# Designing a nanobody against BadR

The starting design is a 118-residue nanobody (VHH) set against a mostly helical surface of BadR, a bacterial transcriptional activator. All structures and binding effects here are inferred from computation, and none is measured.

Target sequence: MPQERRTEQGEAVTALILDVFRLNGRLLIEGDRLVSGLGLTSARWQILGAIAYADQPESVAAHARTMGVHRQGVQRIVNEMHKEGIIGFEPNPHHKRAHLVVLTQKGKTLYEAAILRQNPWVNELSTGLSLDDLMTAQKVIDLLRTRLEEASTQESES

Starting nanobody: QLQLVESGGGLVQAGGSLRLSCTASGSSAIMGWFRQGPGKEREFVASIIRRNGSTYYADSVKGRFTISRDNAKNTLYLQMNSLKSEDTAVYYCAAGYGGMFGLGFHHWGKGTRVTVSS

A model of the two together, with the target as the first chain:
Amino acid sequence: MPQERRTEQGEAVTALILDVFRLNGRLLIEGDRLVSGLGLTSARWQILGAIAYADQPESVAAHARTMGVHRQGVQRIVNEMHKEGIIGFEPNPHHKRAHLVVLTQKGKTLYEAAILRQNPWVNELSTGLSLDDLMTAQKVIDLLRTRLEEASTQESES
Amino acid sequence: QLQLVESGGGLVQAGGSLRLSCTASGSSAIMGWFRQGPGKEREFVASIIRRNGSTYYADSVKGRFTISRDNAKNTLYLQMNSLKSEDTAVYYCAAGYGGMFGLGFHHWGKGTRVTVSS
């Protein structure tokens, strides 16, 4: 029996989602290039950014939730950066086993260096794009993400 | 979702002053102000980083506008002095987070209107 087919909006959202996956892959490749020579990768850079701008020190699990990624992958990369002196661990007064992660001075210096390399690149990437178009795209992406997060929350509470 | 509510807009004479406020429902790594004048595109005005208090201003407002933040109240302020007719706009509060590639604005208020009359 025929099933419900996509609406025009459903087709447009599907196309947008496919482009988001392709854009993400391209951004990770460019991130690796931008920070090559600093001892960083896009994956390390993402984690450094999450730690650098958190309101307060958080656990690996908390950062993974904020980043929308699996905890085990984040833990492995954090452990590597800890061995390299980029990240430190502090006791968590609210959780016996889940240490808080912080940037060391080396970590702060590396993150700042990465931003200096990224700034001219993102300015060039944005050349000729209207601010209104960018804000509309961000609004749509945010709405889709929020709907998916609300659906996950409702399933957890049921 | 982070909610941003602006207030303090109104009618003011050229050369006058006005202070905008924005209350956020939670914390964020960066907050700022954007504006959109009649027939113009939205433009950056000022921002402040929560962690170290660093501020940034558009050239058109440097020396006249001051951004500040009360982190305990999650409230952002914009003190606007020496106002000009060119400052007439809807002013939008914005907030966001950091990550790979630095800081970005992810949430926007509905805006508050400022009219500077001659």

Numbering runs sequentially along each chain and follows no antibody scheme. Target residues are always marked as BadR's or the target's, and all others belong to the nanobody.

In the nanobody's long third binding loop, CDR3, M100 lies against BadR G31, S42, W45 and Q46, while F101 sits among BadR L27, W45, Q118 and W121. The backbones of G99, F101 and F105 form hydrogen bonds with BadR Y111, Q118 and Q138, respectively. A29 and L103 both rest on BadR Y53. Nearby, S27 and R50 engage BadR D55, and R51 reaches the backbone of BadR A52. The framework adds contacts with BadR L131, M135, Q138 and D142.

Each trial is made from, and compared with, the parent sequence, meaning the best design up to that point.

## CDR3 and the contacts around BadR D55

Trial 1 evaluates F101->V + H106->E, which is predicted to hurt binding badly. The variant cannot be placed reliably on the target, so its new contacts are unknown. Valine probably fills too little of the space that the F101 ring occupies between BadR L27, W45 and W121. H106 only grazes BadR Q138, but the negative charge introduced there may share the blame.

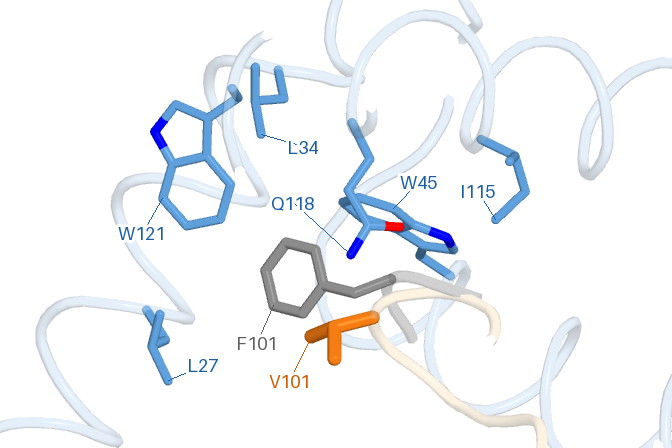
F101->V among BadR L27, W45, Q118 and W121, with the old side chain in gray, the new one in orange and target residues in blue. Only one of the repeated predictions is pictured each time, with dashes for its possible hydrogen bonds; the text follows the consensus of the predictions, so the two can differ.

With F105->Y in place in trial 2, predicted binding stays about level. Both residues hydrogen-bond to BadR Q138 through the backbone, which an extra hydroxyl on the ring has little reason to disturb. The parent sequence is unchanged.

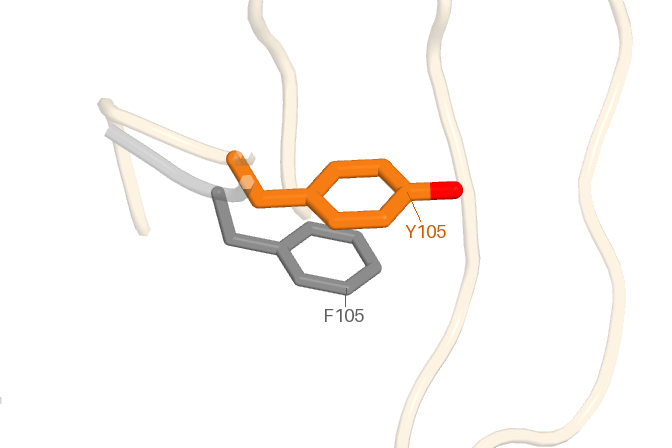
F105->Y, with no target residue near enough to be drawn.

For the S27->N variant of trial 3, modelled binding persists much as before. Serine's hydrogen bond to BadR D55 gives way to a glancing contact. Elsewhere, the G102 backbone gains a hydrogen bond to BadR Y111, and the F101 backbone loses its bond to BadR Q118. These shifts may offset one another, or the serine bond may be worth little. The change is not kept.

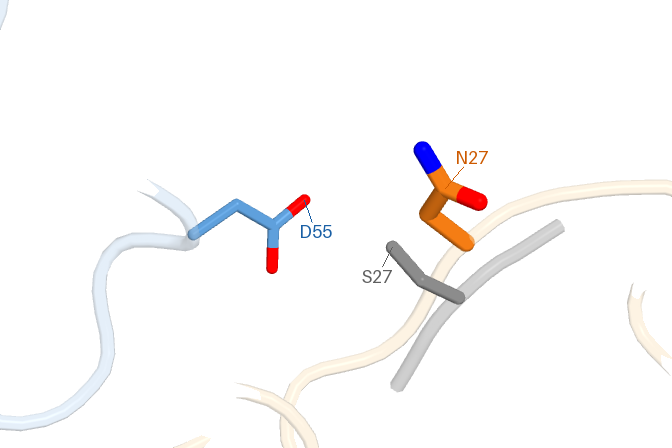
S27->N beside BadR D55.

With S28->G + R50->S installed in trial 4, the nanobody is expected to be an inferior binder. No dependable complex emerges. In the parent sequence, R50 lies along BadR D55 and forms a salt bridge with it, which a short, neutral serine cannot reproduce. S28 hardly meets that aspartate, though glycine could loosen its loop, so the two effects cannot be separated.

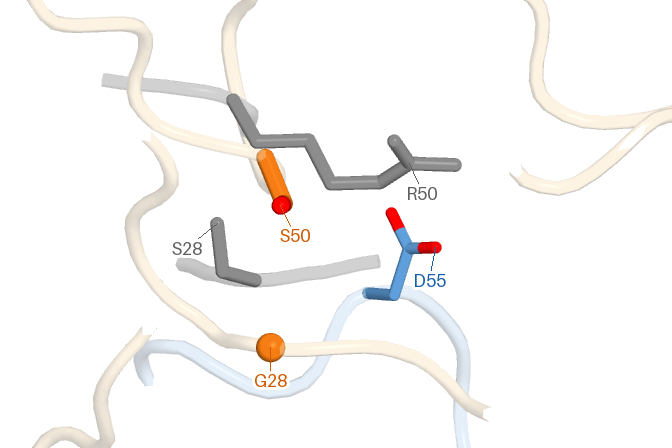
S28->G + R50->S near BadR D55.

In trial 5, R50->Y + F101->P makes the nanobody stick far less tightly in the prediction. Its position on the target becomes uncertain. Tyrosine removes the charge facing BadR D55, while proline removes the ring beside BadR W45 and W121 and restricts the backbone of CDR3. Either could be costly.

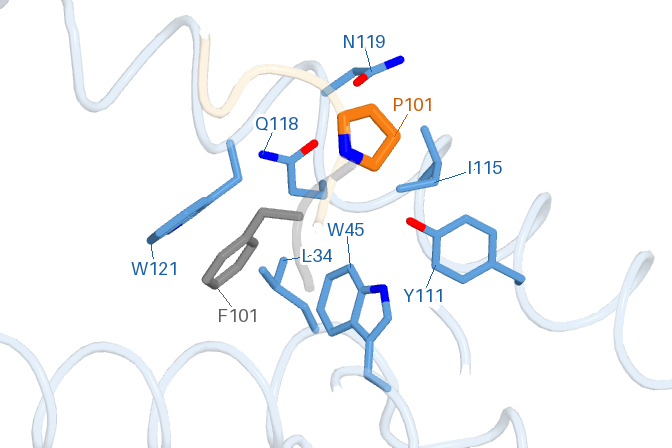
F101->P laid onto the parent sequence's pose, with BadR L34, W45, Y111, I115, Q118 and W121.

Trial 6 tests G99->P, which severely hurts computed binding. Glycine's backbone forms a hydrogen bond with BadR Y111, whereas the proline variant has no trustworthy placement. Proline adds bulk, lacks an amide hydrogen and cannot adopt many of glycine's backbone angles. It plausibly distorts the stretch that presents M100 and F101 to the target.

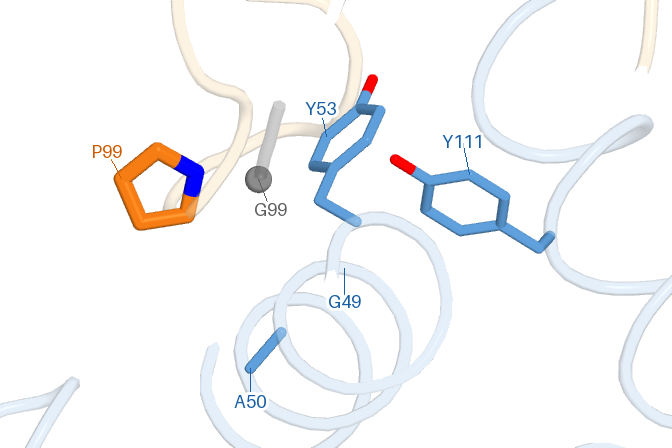
G99->P with BadR G49, A50, Y53 and Y111.

With F101->E in place in trial 7, predicted binding falls steeply. The complex is again poorly defined, and here the loss traces to position 101 alone. Glutamate would bring a charge among the leucine and tryptophans of the target's pocket, probably giving up its surrounding water with little in return.

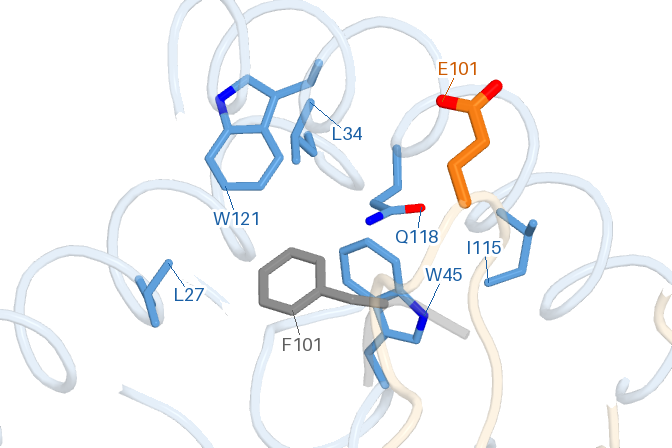
F101->E laid onto the parent sequence's pose, among BadR L27, W45, Q118 and W121.

For the R50->H + F105->S variant of trial 8, binding is predicted to deteriorate sharply. There is no reliable structure to inspect. Histidine is shorter than arginine and mostly uncharged, making it a doubtful partner for BadR D55. Serine could in principle keep the backbone bond to BadR Q138, but the lost ring may help support CDR3. The starting design remains the parent sequence.

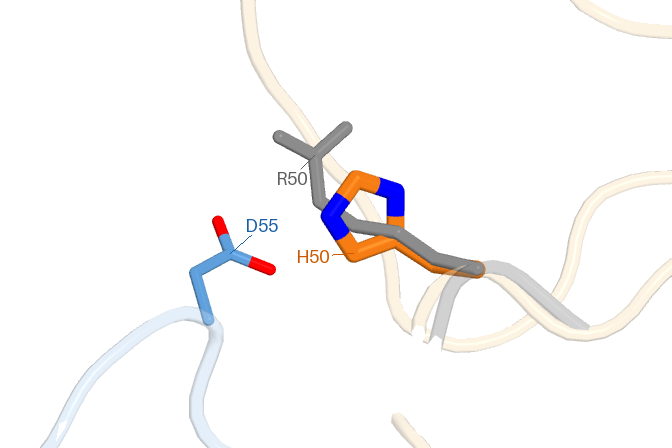
R50->H laid onto the parent sequence's pose, beside BadR D55.

## The surface around BadR Y53 and W45

With L103->V installed in trial 9, the nanobody is expected to be a superior binder. Valine rests on BadR Y53 just as leucine does, while A29 loses its contact with that tyrosine and W108 loses its hydrogen bond to BadR Q138. These contacts do not explain the gain, although a compact, beta-branched side chain might steady the loop. L103->V joins the parent sequence.

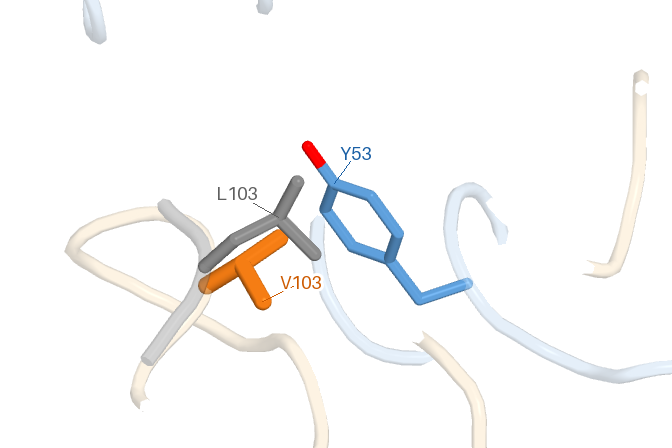
L103->V against BadR Y53.

In trial 10, M100->Y + H106->R leaves the modelled nanobody holding the target much less tightly. In the parent sequence, M100 fits against BadR G31, S42, W45 and Q46, with a backbone hydrogen bond to that tryptophan, and H106 leans on BadR Q138. The variant finds no convincing fit. A rigid ring may be too broad for a space that suits flexible methionine, though the arginine could also contribute.

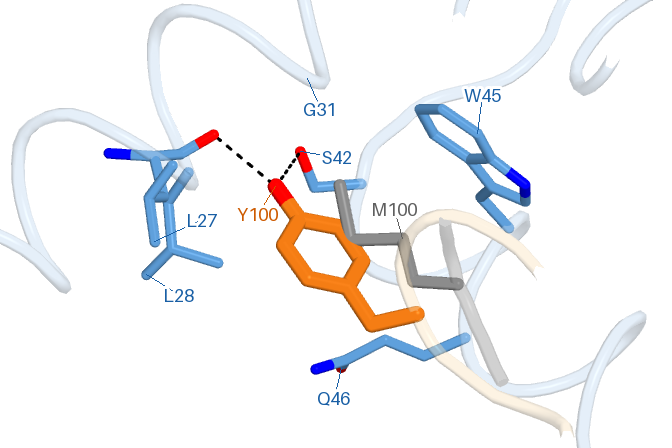
M100->Y among BadR L27, L28, G31, S42, W45 and Q46.

Trial 11 evaluates F101->M, which neither clearly helps nor hurts predicted binding. Methionine keeps the contacts with BadR W45, Q118 and W121 and loses the one with BadR L27. This suggests that the pocket needs a sizeable hydrophobic side chain, which does not have to be aromatic. The parent sequence retains F101.

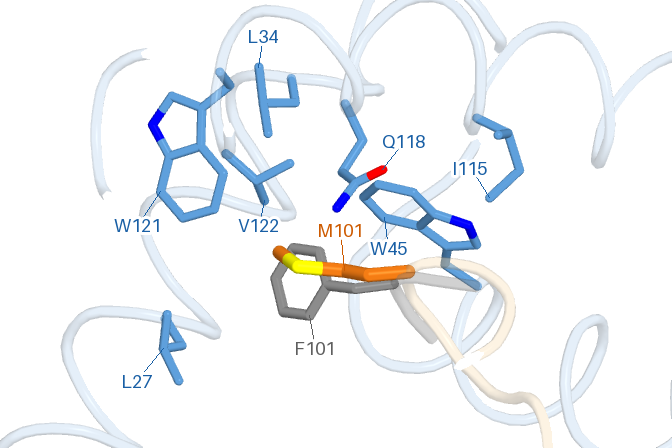
F101->M among BadR L27, W45, Q118 and W121.

## CDR2, the BadR A52 to P57 segment and BadR Q138

With R51->W + F101->S in place in trial 12, computed binding drops a long way. The variant's contacts cannot be assigned with confidence. Small, polar serine would leave the pocket at BadR W45 and W121 largely empty, in keeping with the other results at position 101. Replacing the arginine that bonds to the BadR A52 backbone with a bulky tryptophan may add to the cost.

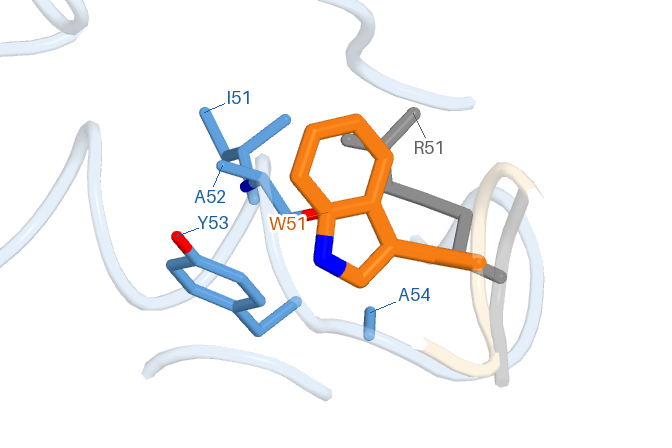
R51->W laid onto the parent sequence's pose, with BadR I51, A52, Y53 and A54.

For the R51->L + F105->Y variant of trial 13, predicted binding improves. Position 51 trades its hydrogen bond to the BadR A52 backbone for close contact with BadR Q56 and P57, where the proline ring offers leucine a nonpolar surface. Position 105 loses its backbone bond to BadR Q138 and now only brushes it, and A29 returns to BadR Y53. Leucine is the likelier source of the gain, since F105->Y alone makes little difference in trial 2, though that is on an earlier parent sequence. Both changes are carried forward.

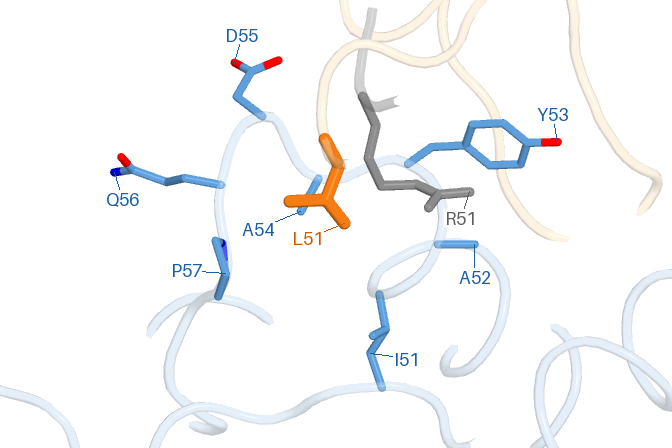
R51->L along the BadR segment from I51 to P57.

With L51->Y + G98->F installed in trial 14, the nanobody is predicted to be a far poorer binder. No well-defined complex results. Tyrosine may be too large for leucine's place against BadR Q56 and P57. G98 lies just within reach of BadR G49 and Y53, so a phenyl ring there could clash or reshape the loop. The trial does not distinguish these possibilities.

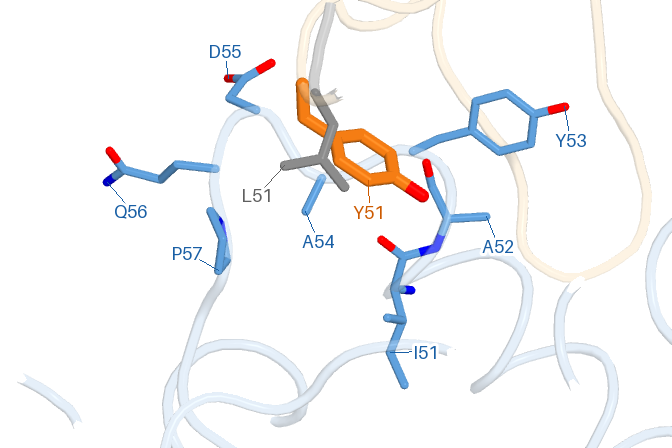
L51->Y laid onto the parent sequence's pose, along BadR I51 to P57.

In trial 15, R50->G + Y105->R greatly loosens the nanobody's predicted hold on the target. Where the variant sits is unclear. Glycine removes the side chain that rests against BadR D55 and makes CDR2 more flexible. Y105 has only marginal contact with BadR Q138, so any cost there might come from the new charge or from losing a ring that supports CDR3.

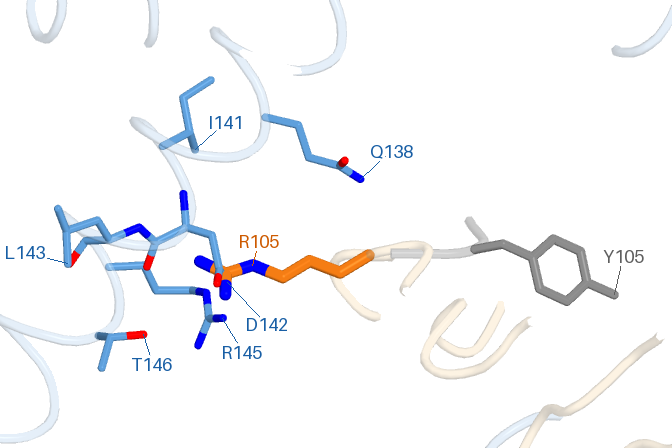
Y105->R laid onto the parent sequence's pose, with BadR Q138, I141, D142 and R145.

## CDR2 and the charged residues facing it

Trial 16 evaluates R50->D, which hurts modelled binding. Arginine's contact with BadR D55 is replaced by two negative charges close together, and their repulsion is a likely cause. A29 also loses touch with BadR Y53. Backbone hydrogen bonds appear from M100 to BadR W45 and from G102 to BadR Y111, but they apparently do not compensate. R50 stays.

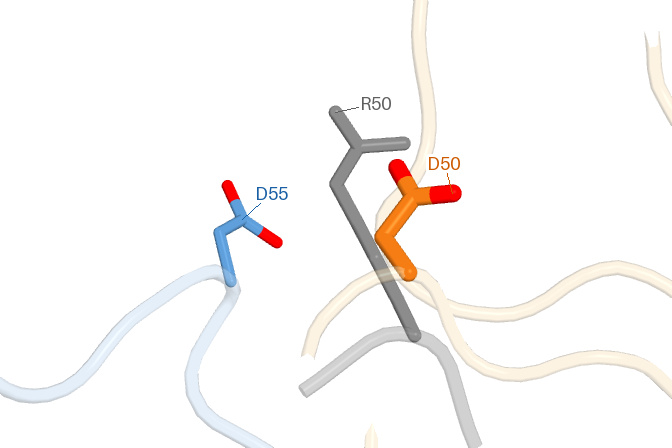
R50->D beside BadR D55.

With N52->D + Y56->K in place in trial 17, predicted binding rises. N52 scarcely reaches BadR K108, whereas D52 forms a salt bridge with it. At position 56, tyrosine's hydrogen bond to BadR E112 becomes a salt bridge from lysine, and L51 also gains contact with BadR A52. Each new charge meets its opposite on the target, which probably explains the gain, though neither change is tested alone. Both are kept.

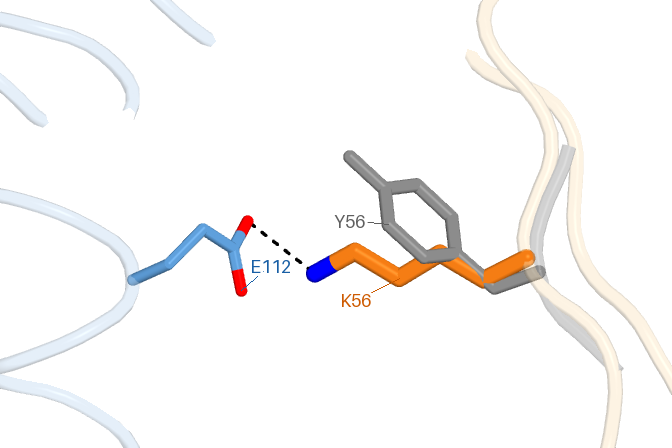
Y56->K beside BadR E112.

## The whole interface

The best design overall comes from trial 17 and carries R51->L + N52->D + Y56->K + L103->V + F105->Y. It is predicted to bind far better than the starting design, and its interface is modelled with confidence.

Final nanobody: QLQLVESGGGLVQAGGSLRLSCTASGSSAIMGWFRQGPGKEREFVASIIRLDGSTKYADSVKGRFTISRDNAKNTLYLQMNSLKSEDTAVYYCAAGYGGMFGVGYHHWGKGTRVTVSS

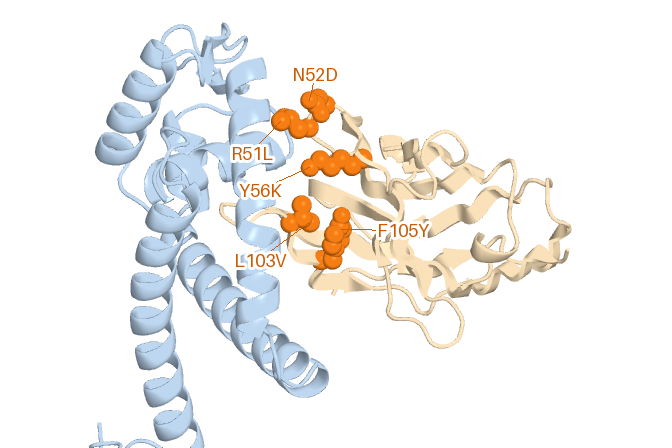
The whole final complex, with BadR in pale blue, the nanobody in pale orange and the side chains that differ from the start as orange spheres.

The predictions favor a hydrophobic anchor in CDR3. Position 101 needs a large nonpolar side chain, phenylalanine or methionine, against BadR W45 and W121. Beside it, the best design keeps flexible M100 and a glycine at 99 whose backbone bonds to BadR Y111. Valine is preferred to leucine at 103, where it joins A29, I30 and I49 around BadR Y53. Position 105 accepts phenylalanine or tyrosine.

Around CDR2, the favored side chains match the local surface: arginine at 50 against BadR D55, leucine at 51 against BadR A52, Q56 and P57, and an acid at 52 together with a base at 56, facing BadR K108 and E112.

The clearest things to avoid are a negative charge at 50 or 101 and proline at 99. Small residues or proline at 101, other replacements for R50, aromatic rings at 51, 98 or 100, loss of the ring at 105, glycine at 28 and charged replacements at 106 also accompany weaker predicted binding, but only in paired changes, so their individual costs remain uncertain.